Researcher: The target is P2X purinoceptor 7-like, from Hydractinia symbiolongicarpus: MSSSSSDVSDVEFNEDEEFGLSPFMFEPERSQSEVAAALEALGNNVGAKNCNVEAGNRVGNVEWCQCKKCKIMVTETESLCCRDNNDIPDGHFQGHTCVTNSDEFKMVCLPEPVLRTALGAIHNMRGIRHKLCNRSYRFAAYKQYIWWVYGRLGIGYRKPIPSCVVWVIRNEYPQPDGVYVPYTESGMDLDT

The starting minibinder is: GDDDEEDEEMIDQIFKFITKMAVEYYKDSKGMSDADRKKAFKEFQKKAVEAAEKVIEELKAARQ

In silico complex, binder last:
């Protein structure tokens, strides 16, 4: 389902212009309570007491990984391999088992100067210069990846990013304290 | 509110063009010397900024 992306400016008029949601769902802005909850989940004796919450069969392991580069994630939604569901065109892999080993991925999604160019354009659009930090760079890398793989996603559609991709990006632009707020549907639920 | 939603469309269009141009730069630069690659990258950055500014102006005009 390619939109009229061959035309530089023209998109489906009303449907495409009805963006009502922020796609800024990956690693949302952190609150003190969210950081505390993430730290508690990592190493809490209370968790040994009674785990009534059903975890998906992918949480806490990488047995589902087919590309050999996935990392343990804290939610079922984030526990994805780049090989899941055949979502990524074979050409993007460039003959590698994991998409993150593709030179095209490494050039499009990771280089600081590429990401800074995009972020600079956003800052010029807004007329305000914000101090760039590693979270800014991760945001840009996630957006570059989504466009690189999927192109335009329709209004209200979200795609979680495979754990192998997330962690290559996190390793390039780490959060200083090592704590990442999980992908949540809170921003996606704004639409309901 | 509504300004945030319009900003998201403009942000998406910026990433659309930056991604496309980065792919083109990658493909075009494969046989270049390091010096030529640096020149081509600067040209990519210049063109990417110009394309983003043009798209932003077109989207703002369409709001009228």
């Amino acid at each position: 389902m390619s939109s009229s992306s061959s035309d530089v400016s023209d998109v489906e008029f009303n449907e495409d212009e009805e963006f009502g949601l922020s796609p800024f769902m990956f690693e949302p802005e952190r609150s003190q309570s969210e950081v505390a909850a993430a730290l508690e989940a990592l190493g809490n004796n209370v968790g040994a007491k009674n785990c009534n919450v059903e975890a998906g069969n992918r949480v806490g392991n990488v047995e589902w990984c087919q590309c050999k580069k996935c990392k343990i994630m804290v939610t079922e939604t984030e526990s994805l391999c780049c090989r899941d569901n055949n979502d990524i065109p074979d050409g993007h892999f460039q003959g590698h088992t994991c998409v993150t080993n593709s030179d095209e991925f490494k050039m499009v999604c990771l280089p600081e100067p590429v990401l800074r160019t995009a972020l600079g354009a956003i800052h010029n659009m807004r007329g305000i210069r914000h101090k760039l930090c590693n979270r800014s760079y991760r945001f840009a890398a996630y957006k570059q990846y989504i466009w690189w793989v999927y192109g335009r996603l329709g209004i209200g559609y979200r795609k979680p990013i495979p754990s192998c991709v997330v962690w290559v990006i996190r390793n390039e632009y780490p959060q200083p304290d090592g704590v990442y707020v999980p992908y949540t549907e809170s921003g996606m639920d704004l639409d309901t | 509110g509504d300004d945030d939603e319009e900003d998201e469309e403009m942000i998406d269009q910026i990433f659309k063009f930056i991604t496309k141009m980065a792919v083109e730069y990658y493909k075009d630069s494969k046989g270049m010397s390091d010096a030529d690659r640096k020149k081509a990258f600067k040209e990519f950055q210049k063109k990417a900024v110009e394309a983003a500014e043009k798209v932003i102006e077109e989207l703002k005009a369409a709001r009228q």

Modeller: Every structure and binding outcome here comes from computation rather than experiment.

Researcher: The first round makes binder edits D12E and I14F. Asp12 forms a salt bridge with the target's Lys143 and a backbone hydrogen bond to Trp147, while Ile14 rests on its Ala121 and Ile122. Does the variant bind more tightly?

Modeller: No, predicted binding is far weaker, so the start remains our baseline. No reliable pose emerges. Phenylalanine may crowd the target helix, or the longer glutamate may upset the salt bridge.

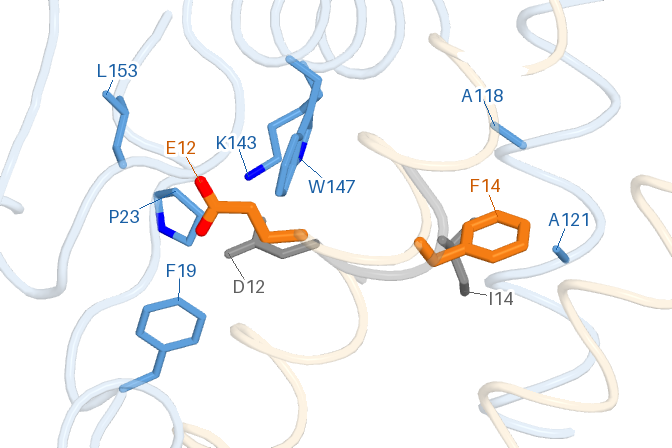
D12E and I14F, overlaid on the earlier pose near target Ala121, Lys143 and Trp147, with old side chains gray, new ones orange and target residues blue. In every panel, a dashed line is a polar contact in that particular model; only those that persist from model to model count as bonds in the text.

Researcher: Binder Gln45 hydrogen-bonds to target Thr117. Is binding worse or better with Q45D?

Modeller: Worse, as predicted, so the baseline stays. Aspartate keeps that bond, and binder Ile14, Val23 and Ile56 gain packing, so the contacts don't explain the loss. Perhaps a negative charge is costly where the target partly shields it from water.

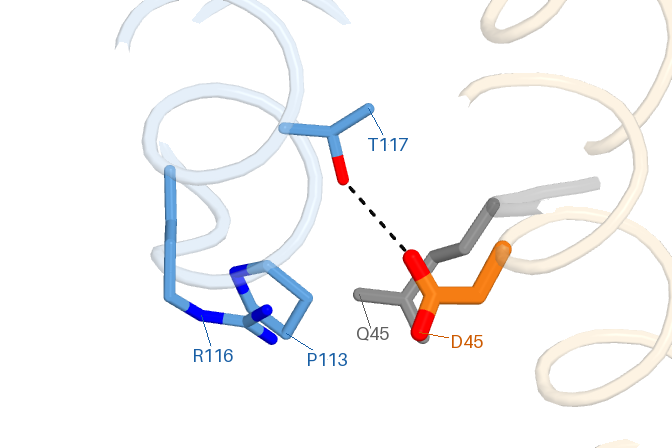
Q45D beside target Pro113, Arg116 and Thr117.

Researcher: Binder Phe15 sits among target Ala118, Ile122, Phe139, Ala140, Lys143 and Gln144, while Glu53 grazes target Asn124. Does F15L with E53L improve binding?

Modeller: No, modelled binding is far worse, with no convincing pose, and both edits are dropped. Leucine probably cannot fill the pocket that holds the aromatic ring, though E53L may contribute.

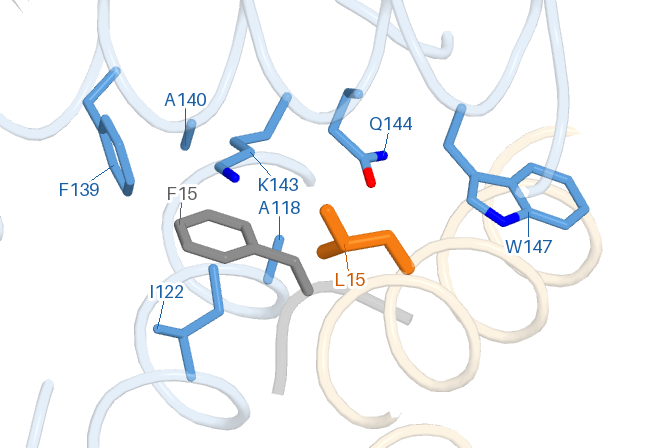
F15L among target Ala118, Ile122, Phe139, Ala140, Lys143 and Gln144.

Researcher: Binder Thr19 hydrogen-bonds to target Gln144 and lies against Trp147 and Trp148. Binder Tyr26 covers target Asp103, Glu104 and Met107. Would T19L with Y26N be a step backward?

Modeller: Yes, predicted binding worsens greatly, and the baseline holds. Leu19 touches both tryptophans and target Val108 but loses the Gln144 bonds, while Asn26 keeps only Met107. Binder Ala22 and Val23 also leave Val108. Lost hydrogen bonds and lost aromatic surface could each be responsible.

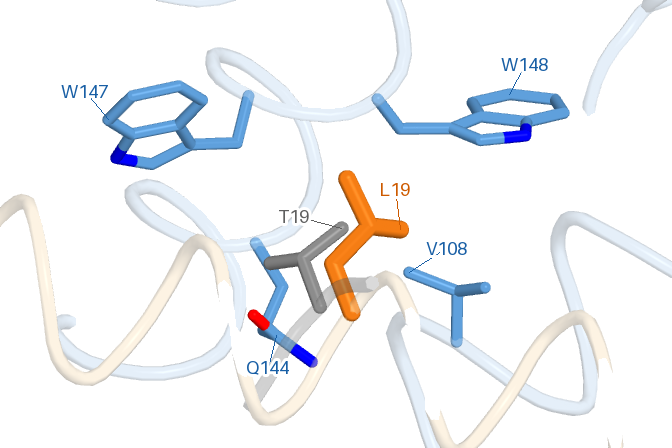
T19L with target Val108, Gln144, Trp147 and Trp148.

Researcher: Val49, on the binder's second helix, just brushes target Thr117. Does V49Q leave affinity unchanged?

Modeller: No, predicted affinity actually increases, and V49Q joins the baseline. Gln49 only skims target Asn124, so the contacts offer little explanation. A polar side chain that favors helices may suit this lightly engaged position better than valine.

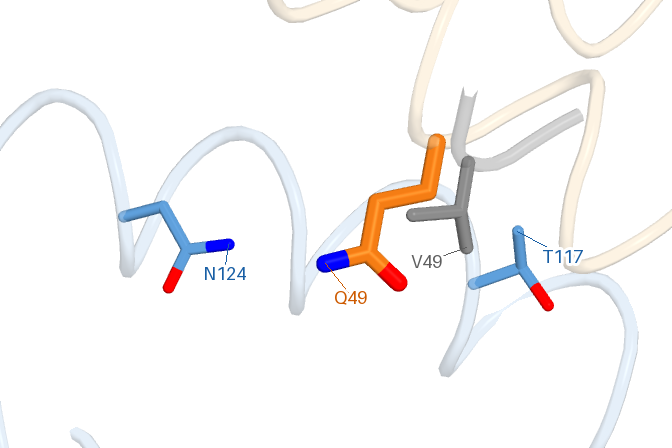
V49Q near target Thr117 and Asn124.

Researcher: On the binder's first helix, Asp4 has no lasting target contact and Ile18 leans on target Ala118. Verdict on D4E with I18L?

Modeller: Detrimental in the prediction, so neither is kept. Leu18 adds target Val114 and Gln144, but binder Ile14 loses target Ile122, and binder Phe41 loses target Met107. Leucine's different branching may displace neighboring packing, although this round doesn't isolate it.

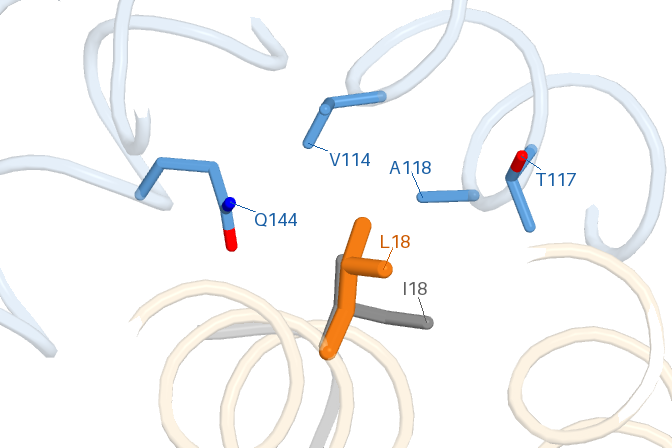
I18L with target Val114, Thr117, Ala118 and Gln144.

Researcher: Binder Lys16 lies along target Trp147, and binder Phe41 meets target Met107, Pro113 and Val114. Do K16D and F41Y give tighter binding than the baseline?

Modeller: No, computed binding is weaker, and both are set aside. Asp16 still touches Trp147, while Tyr41 loses Met107. The added hydroxyl may fit this nonpolar patch poorly, and a short acid may be a poorer partner for tryptophan than lysine.

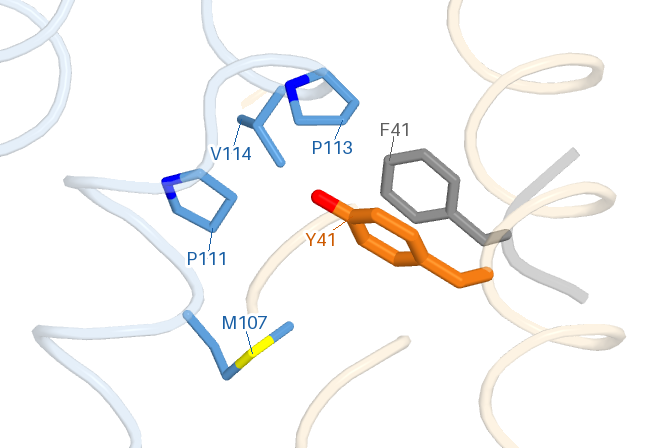
F41Y beside target Met107, Pro111, Pro113 and Val114.

Researcher: Binder Glu9 has no steady partner, and Lys27 only grazes target Glu104. Is binding worse or better with E9A and K27A?

Modeller: Worse, by the prediction, so the baseline stands. Neither alanine holds a target contact, and binder Asp12 loses its backbone bond to target Trp147, despite new contacts elsewhere. Removing a positive charge near Glu104 may cost some attraction, but either edit could matter.

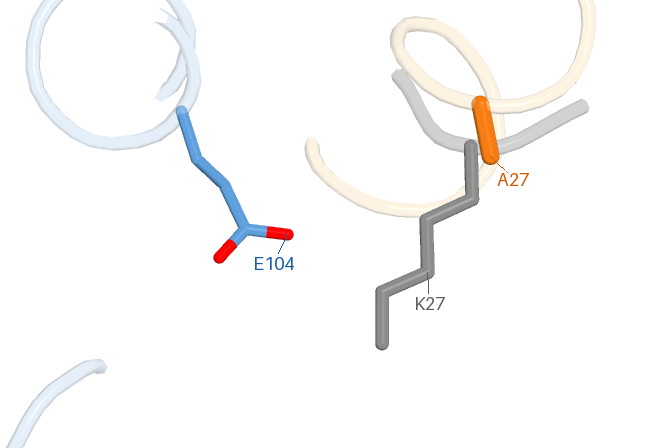
K27A near target Glu104.

Researcher: Next come K27R, at that same lysine near target Glu104, and I56S, where the binder's isoleucine rests on target Met125. Do they improve binding?

Modeller: No, they are predicted to be roughly neutral and aren't carried forward. Arg27 forms a salt bridge with Glu104, and Ser56 still touches Met125, but binder Ile11 and Ile14 lose some packing. A better charge pairing may be offset by poorer hydrophobic cover.

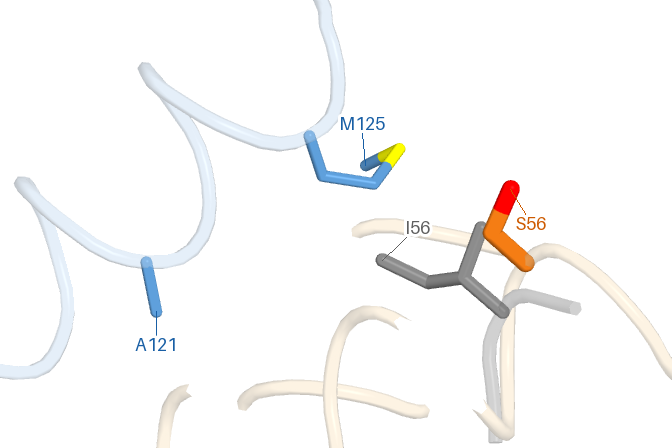
I56S with target Ala121 and Met125.

Researcher: In this baseline, binder Tyr26 hydrogen-bonds to target Gln94 as well as covering Asp103, Glu104 and Met107. Binder Glu9 remains unengaged. Would E9K with Y26F be a step backward?

Modeller: Yes, modelled binding worsens, and both are dropped. Phe26 keeps the packing but lacks the hydroxyl that bonds to Gln94, and Lys9 finds no stable partner. The lost bond is a plausible cause, though the charge reversal could also count.

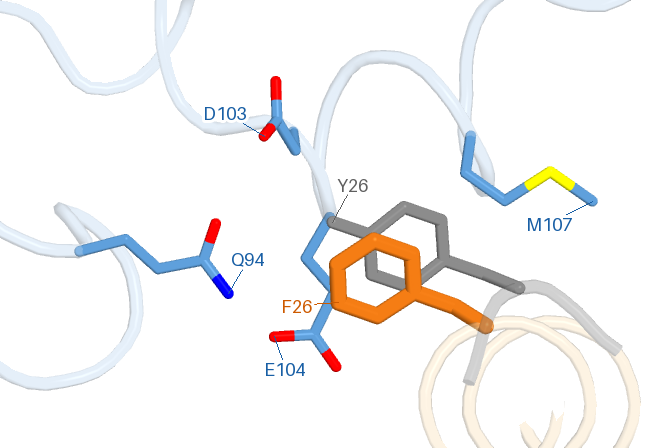
Y26F among target Gln94, Asp103, Glu104 and Met107.

Researcher: Binder Ala22 touches target Val108, and Gln45 now only skims target Pro113, Arg116 and Thr117. Do A22T and Q45N leave affinity unchanged?

Modeller: No, predicted affinity rises, and both enter the baseline. Thr22 reaches target Met107 and Val114 along with Val108. Asn45 sits against Pro113 and hydrogen-bonds to Thr117. Threonine may fill spare room, while asparagine offers the bond aspartate made without its charge. Neither can take the credit alone.

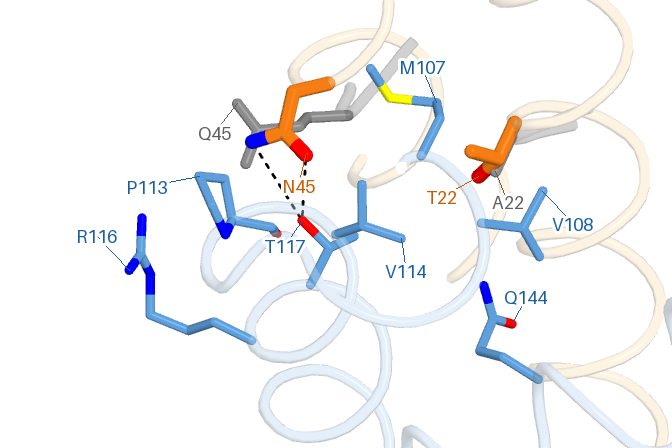
A22T and Q45N with target Met107, Val108, Pro113, Val114 and Thr117.

Researcher: Binder Lys16 still lies along target Trp147. Verdict on K16L alone?

Modeller: Detrimental to predicted binding, so lysine stays. Leucine also touches Trp147, so contact alone doesn't explain it. Lysine's positive charge may interact favorably with the aromatic ring, which would also fit the earlier round containing K16D.

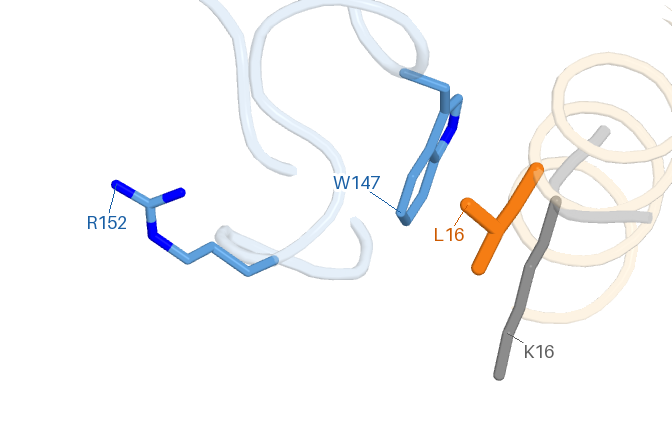
K16L beside target Trp147 and Arg152.

Researcher: Binder Thr19 bonds to target Gln144 and meets Trp147 and Trp148, while binder Ala52 scarcely reaches target Ala121. Does the variant with T19S and A52V bind more tightly?

Modeller: No, it is expected to bind more weakly, and the baseline stays. Ser19 keeps only the backbone bond to Gln144, and Val52 still just brushes Ala121. Threonine's methyl probably supplies the tryptophan packing and orients its hydroxyl, though A52V may share the blame.

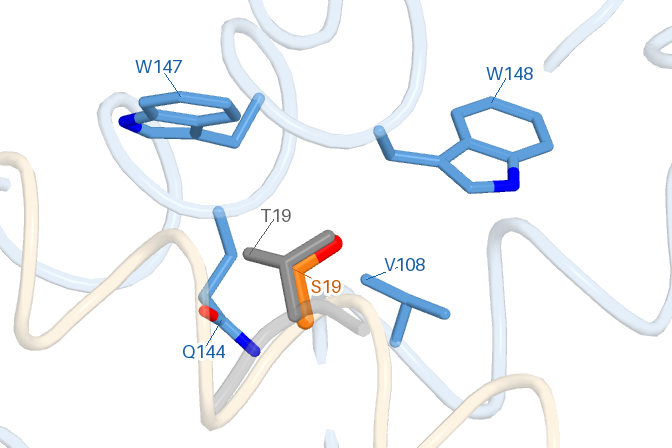
T19S with target Val108, Gln144, Trp147 and Trp148.

Researcher: Binder Asn45 touches target Pro113 and bonds to Thr117, and binder Ala52 still only grazes target Ala121. Is binding worse or better with N45I and A52L?

Modeller: Better in the prediction, making this the baseline. Ile45 gives up the hydrogen bond and nestles against target Pro113 and Val114, while Leu52 spans Thr117 and Ala121. Binder Lys60 gains a bond to the backbone of target Asn124, though binder Ile18 leaves target Ala118. Together, the edits probably extend the second helix's hydrophobic face.

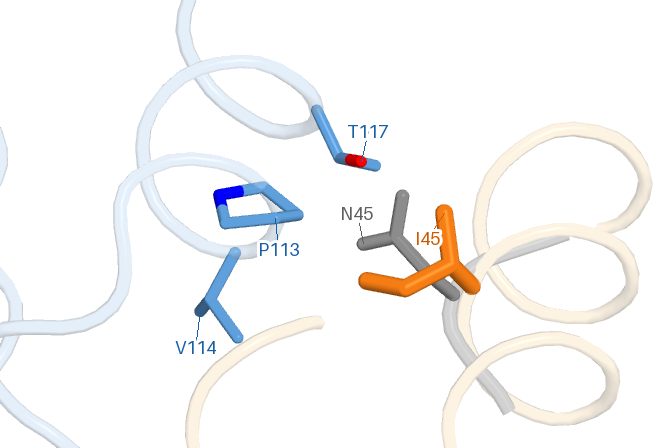
N45I beside target Pro113, Val114 and Thr117.

Researcher: Binder Glu8 sits near a like charge, target Glu27, and binder Met10 rests on target Met125. Does E8K with M10D improve binding?

Modeller: No, the computed effect is roughly neutral, so neither is kept. Lys8 lightly touches target Ser22 and Phe24. Asp10 stays on Met125, but binder Asp7 and Ile11 lose it. Relief of repulsion may be cancelled by poorer packing.

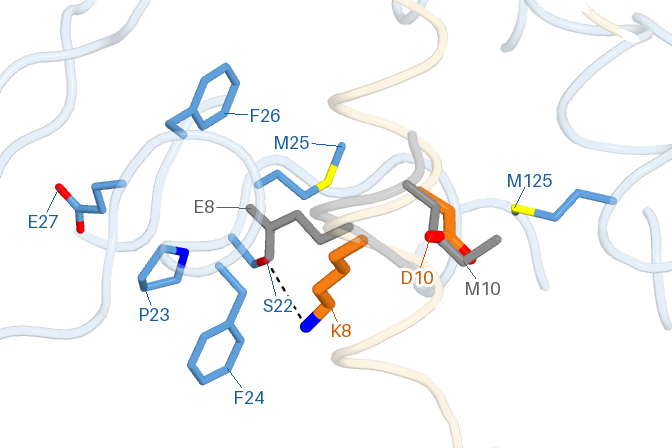
E8K and M10D near target Ser22, Phe24, Glu27 and Met125.

Researcher: Which design comes out best overall?

Modeller: The one carrying A22T, Q45I, V49Q and A52L, predicted to bind far better than the start, with a confidently modelled interface: GDDDEEDEEMIDQIFKFITKMTVEYYKDSKGMSDADRKKAFKEFIKKAQEALEKVIEELKAARQ

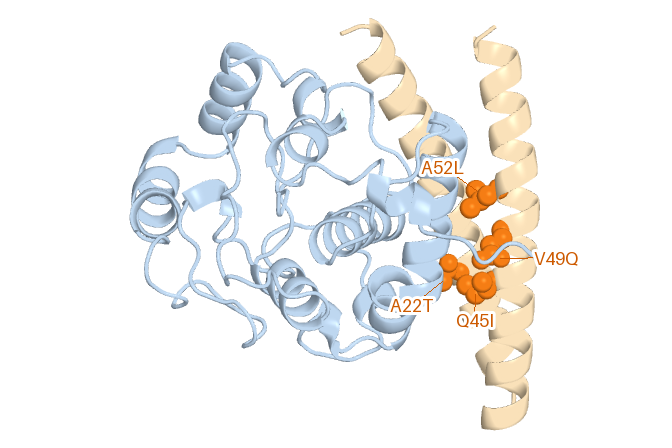
The final complex, with the target pale blue, the binder pale orange and side chains that differ from the start as orange spheres.

Researcher: What does this target want from a binder?

Modeller: The predictions favor broad hydrophobic packing with well-placed polar groups. On the binder's first helix, that means aromatic Phe15 in the target pocket around Phe139, with Ile11 and Ile14 against target Ile122. Thr19 offers both bonding to target Gln144 and packing against its tryptophans. Lys16 lies along target Trp147, Tyr26 bonds to target Gln94, and Asp7 pairs with target Arg126.

Compact Thr22 and the second helix's nonpolar Phe41, Phe44 and Ile45 surround target Val114, while Leu52 and Ile56 extend the cover to target Ala121 and Met125. Glutamine is favored over valine at binder position 49.

The predictions argue against aspartate at binder position 45 and leucine at 16. On the less certain evidence of paired edits, they also discourage shrinking Phe15, enlarging Ile14, replacing Thr19 or removing the hydroxyl of Tyr26.